The target was a bacterial GNAT family N-acetyltransferase.

Target sequence: MGLKKTTTVTHLEMLREPSLSCPSPRGKFALMRAENPPIHLYRYLYDMVGRDYFWVNRKALSDKELAEIIHDDRVHIFILYLNGCPAGFSELDLRQMPTAELSFLGILPEFLSLGLGRFLLCETIEMAWMHHPQKLTVQTCTLDHPNALPLYQRNGFAPCGQQEIVLEAPDD

Starting nanobody, numbered sequentially along its chain: QLQLVESGGGLVQAGGSMRLSCAASRNIDNYRVGWHRQAPGKQRELVAKISRLLALYADSVKGRFTISRDNTKNTVYLQMNSLKVEDTAVYYCAALDKKTGEEYWGQGTQVTVSS

Computed backbone of the complex, before any changes:
Amino acid sequence: MGLKKTTTVTHLEMLREPSLSCPSPRGKFALMRAENPPIHLYRYLYDMVGRDYFWVNRKALSDKELAEIIHDDRVHIFILYLNGCPAGFSELDLRQMPTAELSFLGILPEFLSLGLGRFLLCETIEMAWMHHPQKLTVQTCTLDHPNALPLYQRNGFAPCGQQEIVLEAPDD
Amino acid sequence: QLQLVESGGGLVQAGGSMRLSCAASRNIDNYRVGWHRQAPGKQRELVAKISRLLALYADSVKGRFTISRDNTKNTVYLQMNSLKVEDTAVYYCAALDKKTGEEYWGQGTQVTVSS
């Protein structure tokens, strides 16, 4: 029996490409698409980014179920590196085009407060719009980082709905 | 106004390689730049686009073509490997000013892939 938490999910959308000006990070950085990432690489990123925020959806999946998602050519994973270290990732889901979804975005705890979250968001938004969707969606909940919702709103997303849900952690 | 000049086109055997260049008349840091192509009797289609760091490719060229940019030279490149006869087209460089929405096009360069 896994731990259950009730949370409020806010759904946000962006109906046209925003005009964003996001400075590059200071230091030695790289942003690369991970193609066919090894399962353990994805789980490392997901687990480290989400460890304080009750991220459970990918955690509950078997390796086979996870691979069916992250090895689909329409699911794009971008890894941000700072000084040679993985510092964060984003996941852009194009499987439901003409709606694009920003499924996950996050920065590893050791790299927070360096402006990397906004930078990664901006680059992911630009990549999404290069595919010409009708809209780009994201969702965030009250268990996520408290700055997540303001970050999305300040960078072109508008709330379009809310709901309460129950999240359940898988058994250890 | 921004001017774009393509170069590097020509005749190449199937399986060969070719590199196209798109020289801009001024700084292109704030532009989204891409390559399009138009084969005889067909509509112009996207080949590749590049943002500041990330590239997007048409499915037909993935793994064979690479777009890159050198902002110090105001130039965008298209490296084309493993060329096929169906890659024969006029290749156009295009730049979108992300601030104004204005789009600029080069005159095109012919690429002909012979069997």

Every structure and effect described here was computed, and none was measured.

## Candidate 1: Leu56Ser

The sequence containing Leu56Ser was predicted to bind the target more loosely than the starting design. Leu56, in the binder's CDR2 loop, had rested against Met130 and His131 on a target helix. Serine only grazed the target's Met127 and Met130. A short, polar side chain covers much less of a methionine than leucine does, so lost nonpolar packing was the likely cost. The starting design remained the running best.

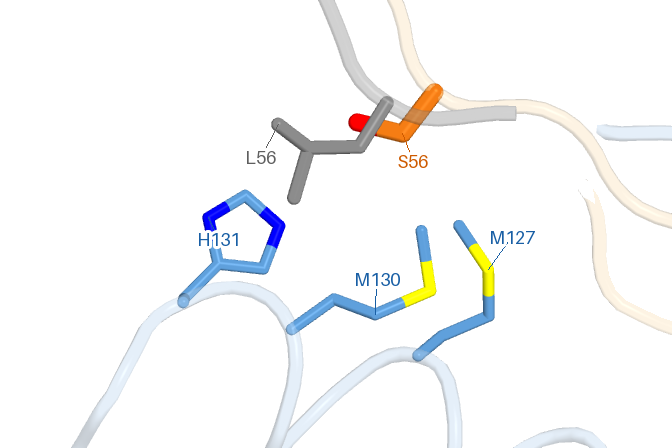
Leu56Ser, with the old side chain in gray, the new one in orange, and target residues Met127, Met130 and His131 in blue. Only one of the repeated predictions is pictured each time, with dashes for its possible hydrogen bonds; only those that persist from model to model count as bonds in the text.

## Candidate 2: Val33Met + Ala55Pro

With Val33Met + Ala55Pro, affinity for the target was expected to increase. Binder position 33, in CDR1, made no lasting target contact as either residue, and position 55, in CDR2, only brushed the target's Met127 before and after. Nearby, the binder's Arg32 gained packing against the target's Glu126.

Proline restricts the backbone and may have steadied CDR2, but neither replacement was tried alone, so the credit could not be assigned. Both were carried forward in the new running best.

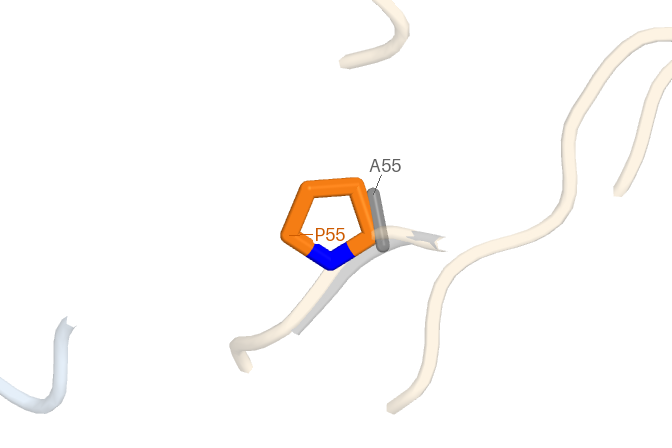
Ala55Pro, with no target residue close enough to be drawn.

## Candidate 3: Ile50Phe + Lys98Asn

Per the model, Ile50Phe + Lys98Asn probably lowered affinity greatly. In the running best, Ile50 of CDR2 had only skimmed the target's Met130, while Lys98 of CDR3 lay against the target's Glu126 and formed a salt bridge with it. The candidate could not be placed reliably on the target, so its contacts were unknown. Neutral asparagine cannot form a salt bridge, though the bulky phenylalanine might also have been responsible. The pair was dropped.

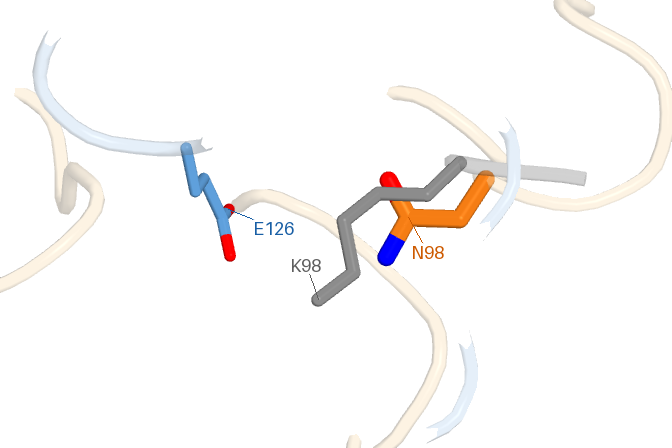
Lys98Asn laid onto the running best's pose, beside target Glu126.

## Candidate 4: Ile50Tyr

The sequence containing Ile50Tyr was predicted to bind far more loosely than the running best and was set aside. No dependable binding arrangement emerged, and the faint contact between the binder's Ile50 and the target's Met130 did not explain so large a loss. Isoleucine may have supported the shape of CDR2 in a way that an aromatic ring could not, which would also fit the earlier candidate containing phenylalanine.

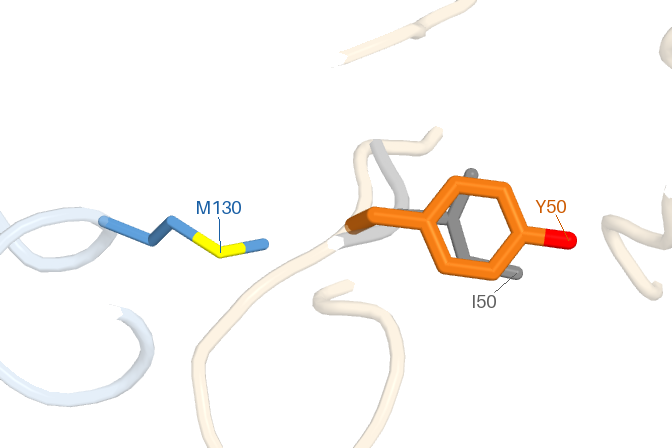
Ile50Tyr laid onto the running best's pose, near target Met130.

## Candidate 5: Arg32Phe + Leu56Ile

With Arg32Phe + Leu56Ile, affinity was expected to decrease sharply. Arg32 of CDR1 had formed salt bridges with the target's Glu17 and Glu126 and leaned on its Met130. Phenylalanine touched the same residues but offered the glutamates no positive charge.

The binder's Ile56 kept leucine's target partners and added Met127, while its Lys49 lost a hydrogen bond to the target's His132. Lost charge pairing was a plausible cause, although the replacements were not separated. Neither was kept.

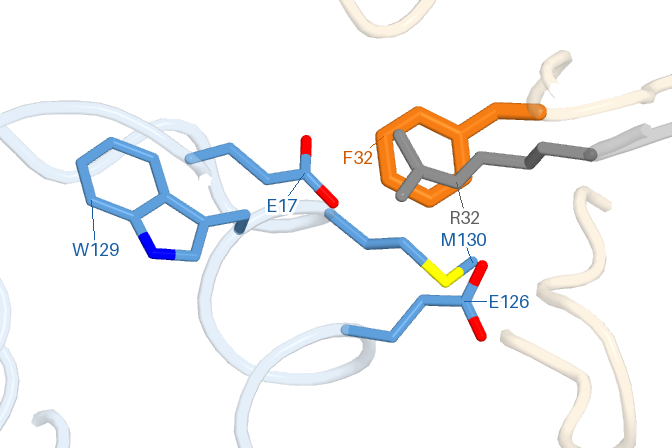
Arg32Phe with target Glu17, Glu126, Trp129 and Met130.

## Candidate 6: Leu54Val

Per the model, Leu54Val probably lowered affinity by a large margin. Leu54 of CDR2 had nestled among the target's Leu31, Met32, Phe78 and Met127, a hydrophobic patch where strands meet a helix. Valine retained these partners except Met32.

Being shorter and branched closer to the backbone, valine probably filled the space less snugly. A nearly unchanged set of neighbours can therefore conceal a costly change in fit. Leucine stayed.

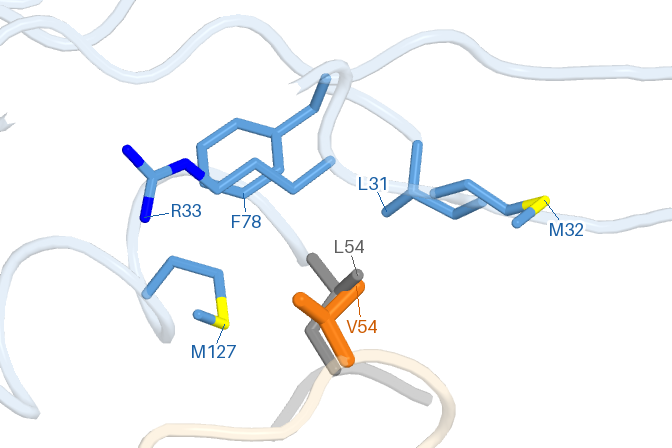
Leu54Val with target Leu31, Met32, Arg33, Phe78 and Met127.

## Candidate 7: Arg52Met + Leu56Tyr

The sequence containing Arg52Met + Leu56Tyr was predicted to bind more loosely and was not kept. Arg52 of CDR2 had hydrogen-bonded to the target's Ser24 and Cys22 backbone, lain against its Phe119 and Glu123, and formed a salt bridge with that glutamate. Methionine preserved only the Phe119 contact. The binder's Tyr56 still met the target's Met130 and His131, but its Lys49 lost hydrogen bonds to the target's His132 and Met130 backbone.

Elsewhere, the binder's Ser51 and Leu53 backbone gained hydrogen bonds to the target's Glu123, and its Lys99 reached the target's Ser21. These gains apparently did not offset the losses.

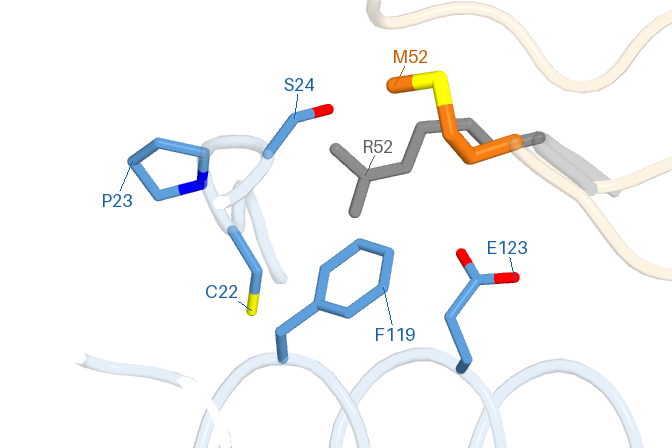
Arg52Met with target Cys22, Pro23, Ser24, Phe119 and Glu123.

## Candidate 8: Arg32Asp + Arg52Lys

With Arg32Asp + Arg52Lys, affinity was expected to fall steeply. Both binder arginines had paired with target glutamates, and without them no trustworthy pose was found. Lysine preserved the charge at position 52, whereas aspartate reversed it at position 32, which had faced the target's Glu17 and Glu126. Repulsion there was a reasonable suspicion, though this pair alone could not establish it. The running best was unchanged.

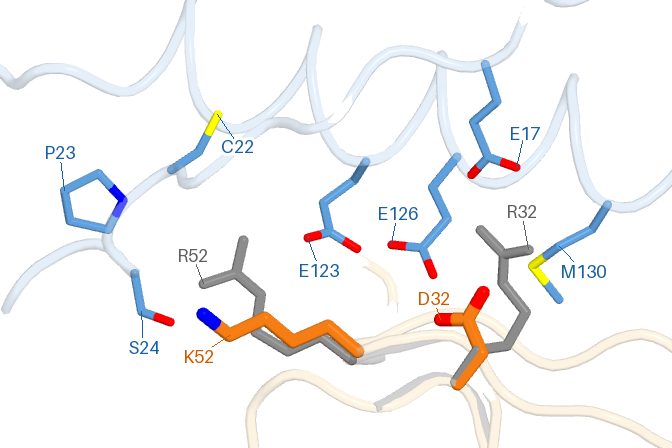
Arg32Asp + Arg52Lys laid onto the running best's pose, with target residues including Glu17, Cys22, Glu123 and Glu126.

## Candidate 9: Arg52Lys + Lys99Arg

Per the model, Arg52Lys + Lys99Arg probably left affinity about the same. The binder's Lys52 kept the hydrogen bond to the target's Cys22 backbone and the packing against Phe119. It lost the target's Ser24 and Glu123, although the binder's Ser51 picked up a hydrogen bond to the latter. Position 99, in CDR3, only grazed the target's Ser19 either way.

Another long, positive side chain thus seemed acceptable at position 52, which pointed toward Arg32Asp as the main problem in the previous candidate. With no gain, the pair was not carried forward.

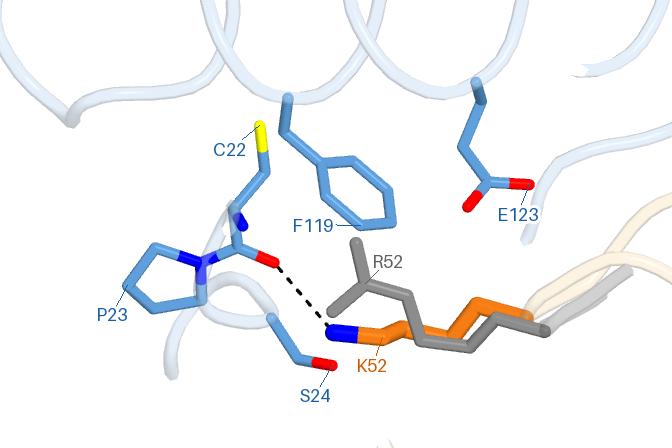
Arg52Lys with target Cys22, Pro23, Ser24, Phe119 and Glu123.

## Candidate 10: Leu54Glu + Leu56Asn

The sequence containing Leu54Glu + Leu56Asn was predicted to bind much more loosely. The two binder leucines had covered a largely nonpolar target surface that included Leu31, Phe78, Met127 and Met130. The candidate had no reliable pose from which to read contacts. Burying charged or polar groups means stripping away their water, a cost that this surface probably could not repay. Both leucines were retained.

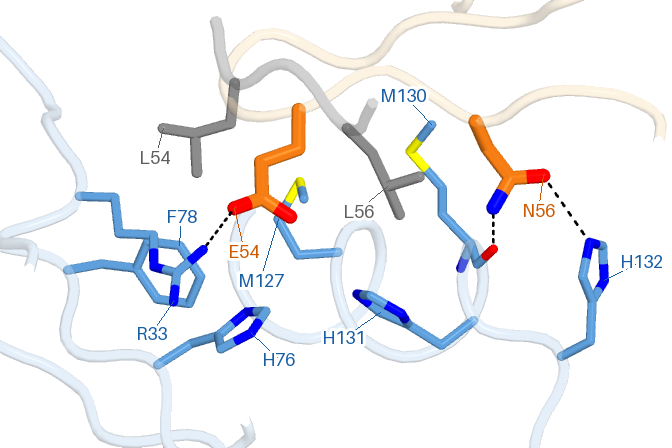
Leu54Glu + Leu56Asn with target residues including Arg33, Phe78, Met127, Met130 and His131.

## Candidate 11: Lys49Trp + Lys98His

With Lys49Trp + Lys98His, affinity was expected to decrease greatly. Lys49 of CDR2 had lain along the target's Met130 and hydrogen-bonded to its backbone and to His132. Tryptophan kept only the packing. The binder's His98 still touched the target's Glu126, but a hydrogen bond took the place of the salt bridge.

The target's Glu123 also gained a hydrogen bond from the binder's Ser51 and lost packing from its Arg52. The loss of either lysine's charged tip could have accounted for the result, and the pair was discarded.

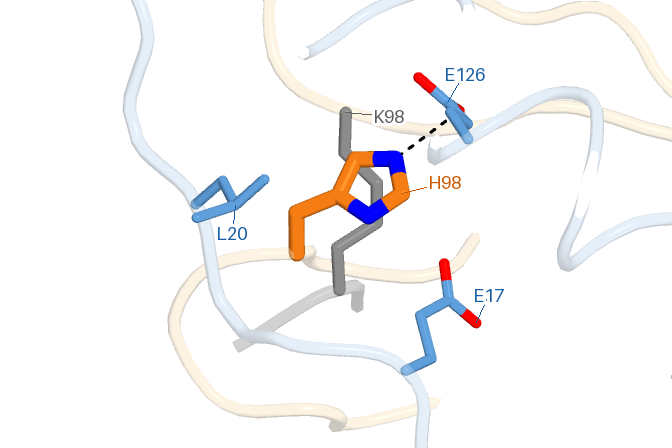
Lys98His with target Glu17, Leu20 and Glu126.

## Candidate 12: Lys49Tyr + Ile50Thr

Per the model, Lys49Tyr + Ile50Thr probably cut affinity sharply. Like tryptophan, tyrosine at binder position 49 rested on the target's Met130 without lysine's hydrogen bonds, while Thr50 touched that methionine as faintly as isoleucine had. The binder's Leu53 gained packing with the target's Glu123, and its Lys99 backbone gained a hydrogen bond to the target's Ser19.

The missing lysine bonds may have mattered, but position 50 had already appeared sensitive by itself. Neither replacement went forward.

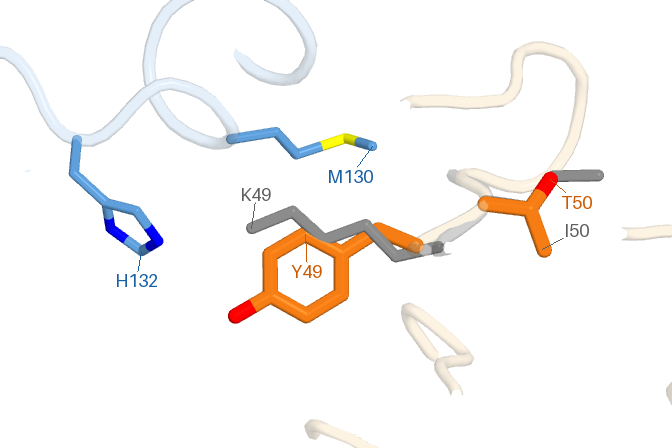
Lys49Tyr + Ile50Thr with target Met130 and His132.

## Candidate 13: Arg32Asn + Leu56His

The sequence containing Arg32Asn + Leu56His was predicted to bind far more loosely, and its position on the target was uncertain. Asparagine lacked the reach and charge with which the binder's Arg32 had engaged the target's Glu17 and Glu126. Histidine put a more polar ring where the binder's Leu56 had met the target's Met130 and His131. Either could have contributed, and the running best stood.

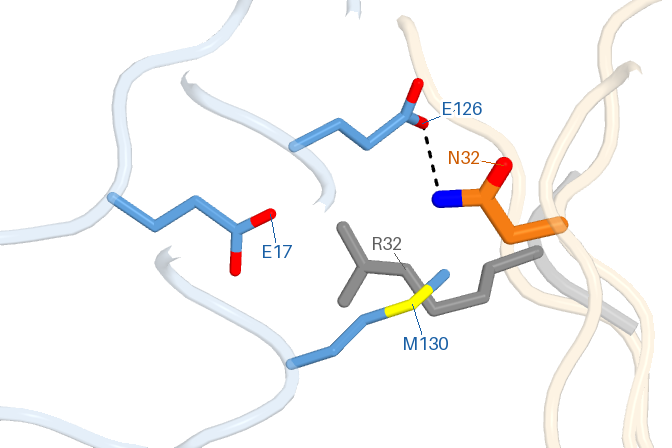
Arg32Asn with target Glu17, Glu126 and Met130.

## Candidate 14: Arg52Ile

With Arg52Ile, affinity was expected to drop steeply. Isoleucine only brushed the target's Ser24 and Glu123, giving up arginine's hydrogen bonds, its salt bridge and its packing against the target's Phe119. The binder's Ser51 again bonded to the target's Glu123, without rescuing the result.

Lysine and methionine had both reached Phe119 in candidates that fared better, suggesting that length mattered here along with a charged tip. Arginine stayed.

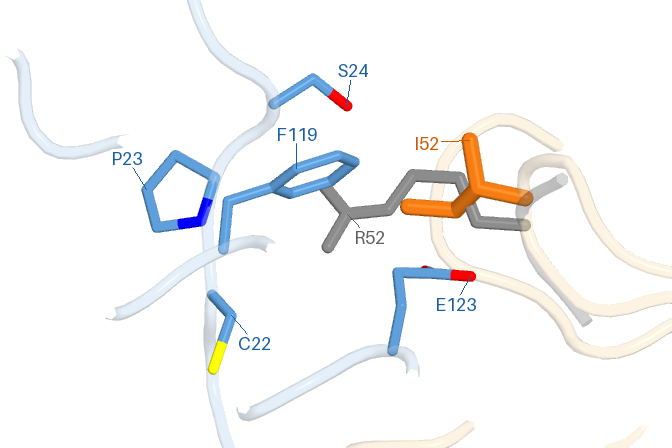
Arg52Ile with target Cys22, Pro23, Ser24, Phe119 and Glu123.

## Candidate 15: Ser51Gly

Per the model, Ser51Gly probably boosted affinity. Ser51 of CDR2 had pressed against the target's Glu126, whereas glycine only skimmed Glu126 and Met130. The gains appeared in its neighbours: the binder's Arg52 formed a backbone hydrogen bond to the target's Glu126, though it lost its bond to Ser24, and the binder's Leu53 settled against the target's Glu123.

Glycine has no side chain and permits unusual backbone angles, so it may have let the loop fit the helix more closely. This candidate became the running best.

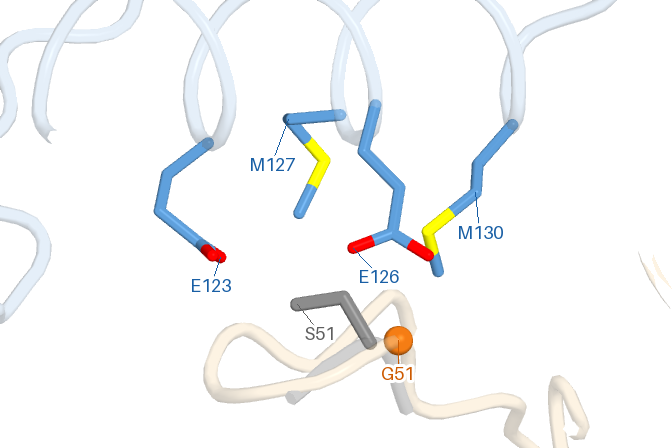
Ser51Gly with target Glu123, Glu126, Met127 and Met130.

## Candidate 16: Arg32Ile + Pro55Lys

The sequence containing Arg32Ile + Pro55Lys was predicted to bind far more loosely than the new running best. The binder's Ile32 touched the target's Glu126 and Met130 but formed no salt bridges, and its Lys55, like proline, scarcely reached the target's Met127.

The binder's Lys98 gained a salt bridge to the target's Glu17, and its Leu54 gained packing with the target's Glu123, apparently too little to compensate. Losing arginine was again a likely cause, though removing proline may have added to it. The pair was dropped.

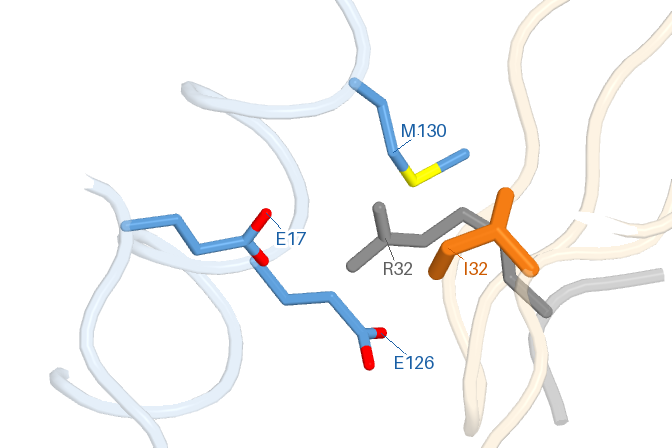
Arg32Ile with target Glu17, Glu126 and Met130.

## Candidate 17: Leu53Val + Leu54Ile

With Leu53Val + Leu54Ile, affinity was expected to decrease greatly. Leu53 of CDR2 had lain against the target's Phe29, Phe119 and Glu123, while valine met only its Leu31. The binder's Ile54 kept the target's Leu31, Phe78 and Met127 as partners. The binder's Arg52 regained its hydrogen bond to the target's Ser24 but lost its backbone bond to Glu126.

Both new side chains branch next to the backbone and may have suited this surface poorly, as Leu54Val had suggested. Neither was kept.

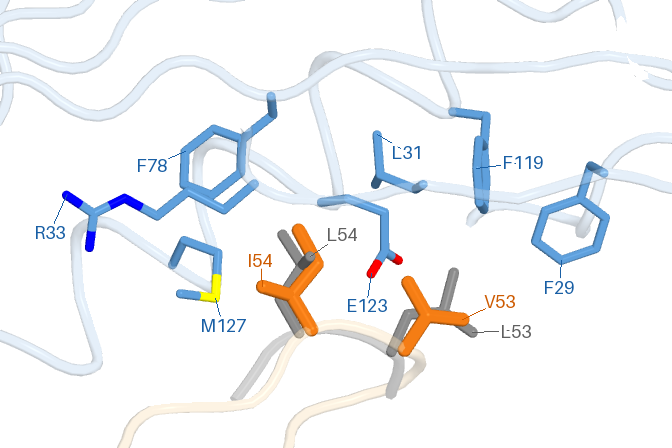
Leu53Val + Leu54Ile with target residues including Phe29, Leu31, Phe78, Phe119 and Met127.

## What the predictions favored

The best design overall was candidate 15, carrying Val33Met + Ser51Gly + Ala55Pro. It was predicted to bind far more tightly than the starting design, with a confidently modelled interface.

Final sequence: QLQLVESGGGLVQAGGSMRLSCAASRNIDNYRMGWHRQAPGKQRELVAKIGRLLPLYADSVKGRFTISRDNTKNTVYLQMNSLKVEDTAVYYCAALDKKTGEEYWGQGTQVTVSS

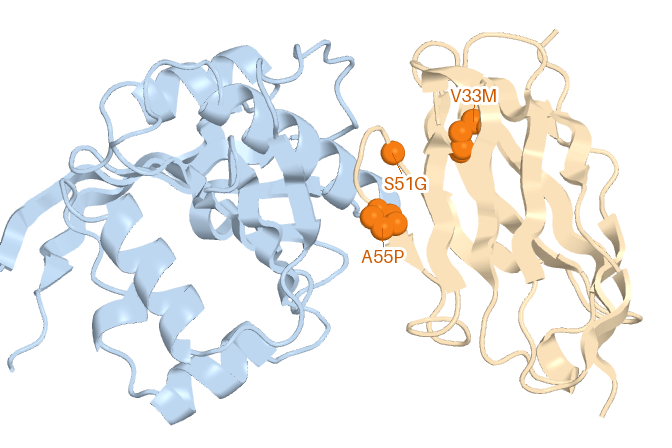
The whole final complex, with the target in pale blue, the binder in pale orange and the side chains that differ from the start as orange spheres.

The predictions favored long, positive binder side chains facing the target's acidic and polar groups: Arg32 for Glu17 and Glu126, Arg52 for Glu123 and the Cys22 backbone, Lys98 for Glu126, and Lys49 for His132 and the Met130 backbone. Lysine appeared tolerable at position 52, and the evidence for positions 32, 49 and 98 came only from paired replacements.

They also favored leucines at binder positions 53, 54 and 56, covering the target's Phe29, Leu31, Phe78, Phe119, Met127 and Met130. The gains came from positions with little direct contact in the final design: glycine at 51, and methionine at 33 together with proline at 55.

The changes to avoid in the binder, on these predictions, were removing or reversing those positive charges, exchanging the leucines for shorter or polar residues, branching near the backbone at positions 52 to 54, and putting an aromatic ring in place of Ile50.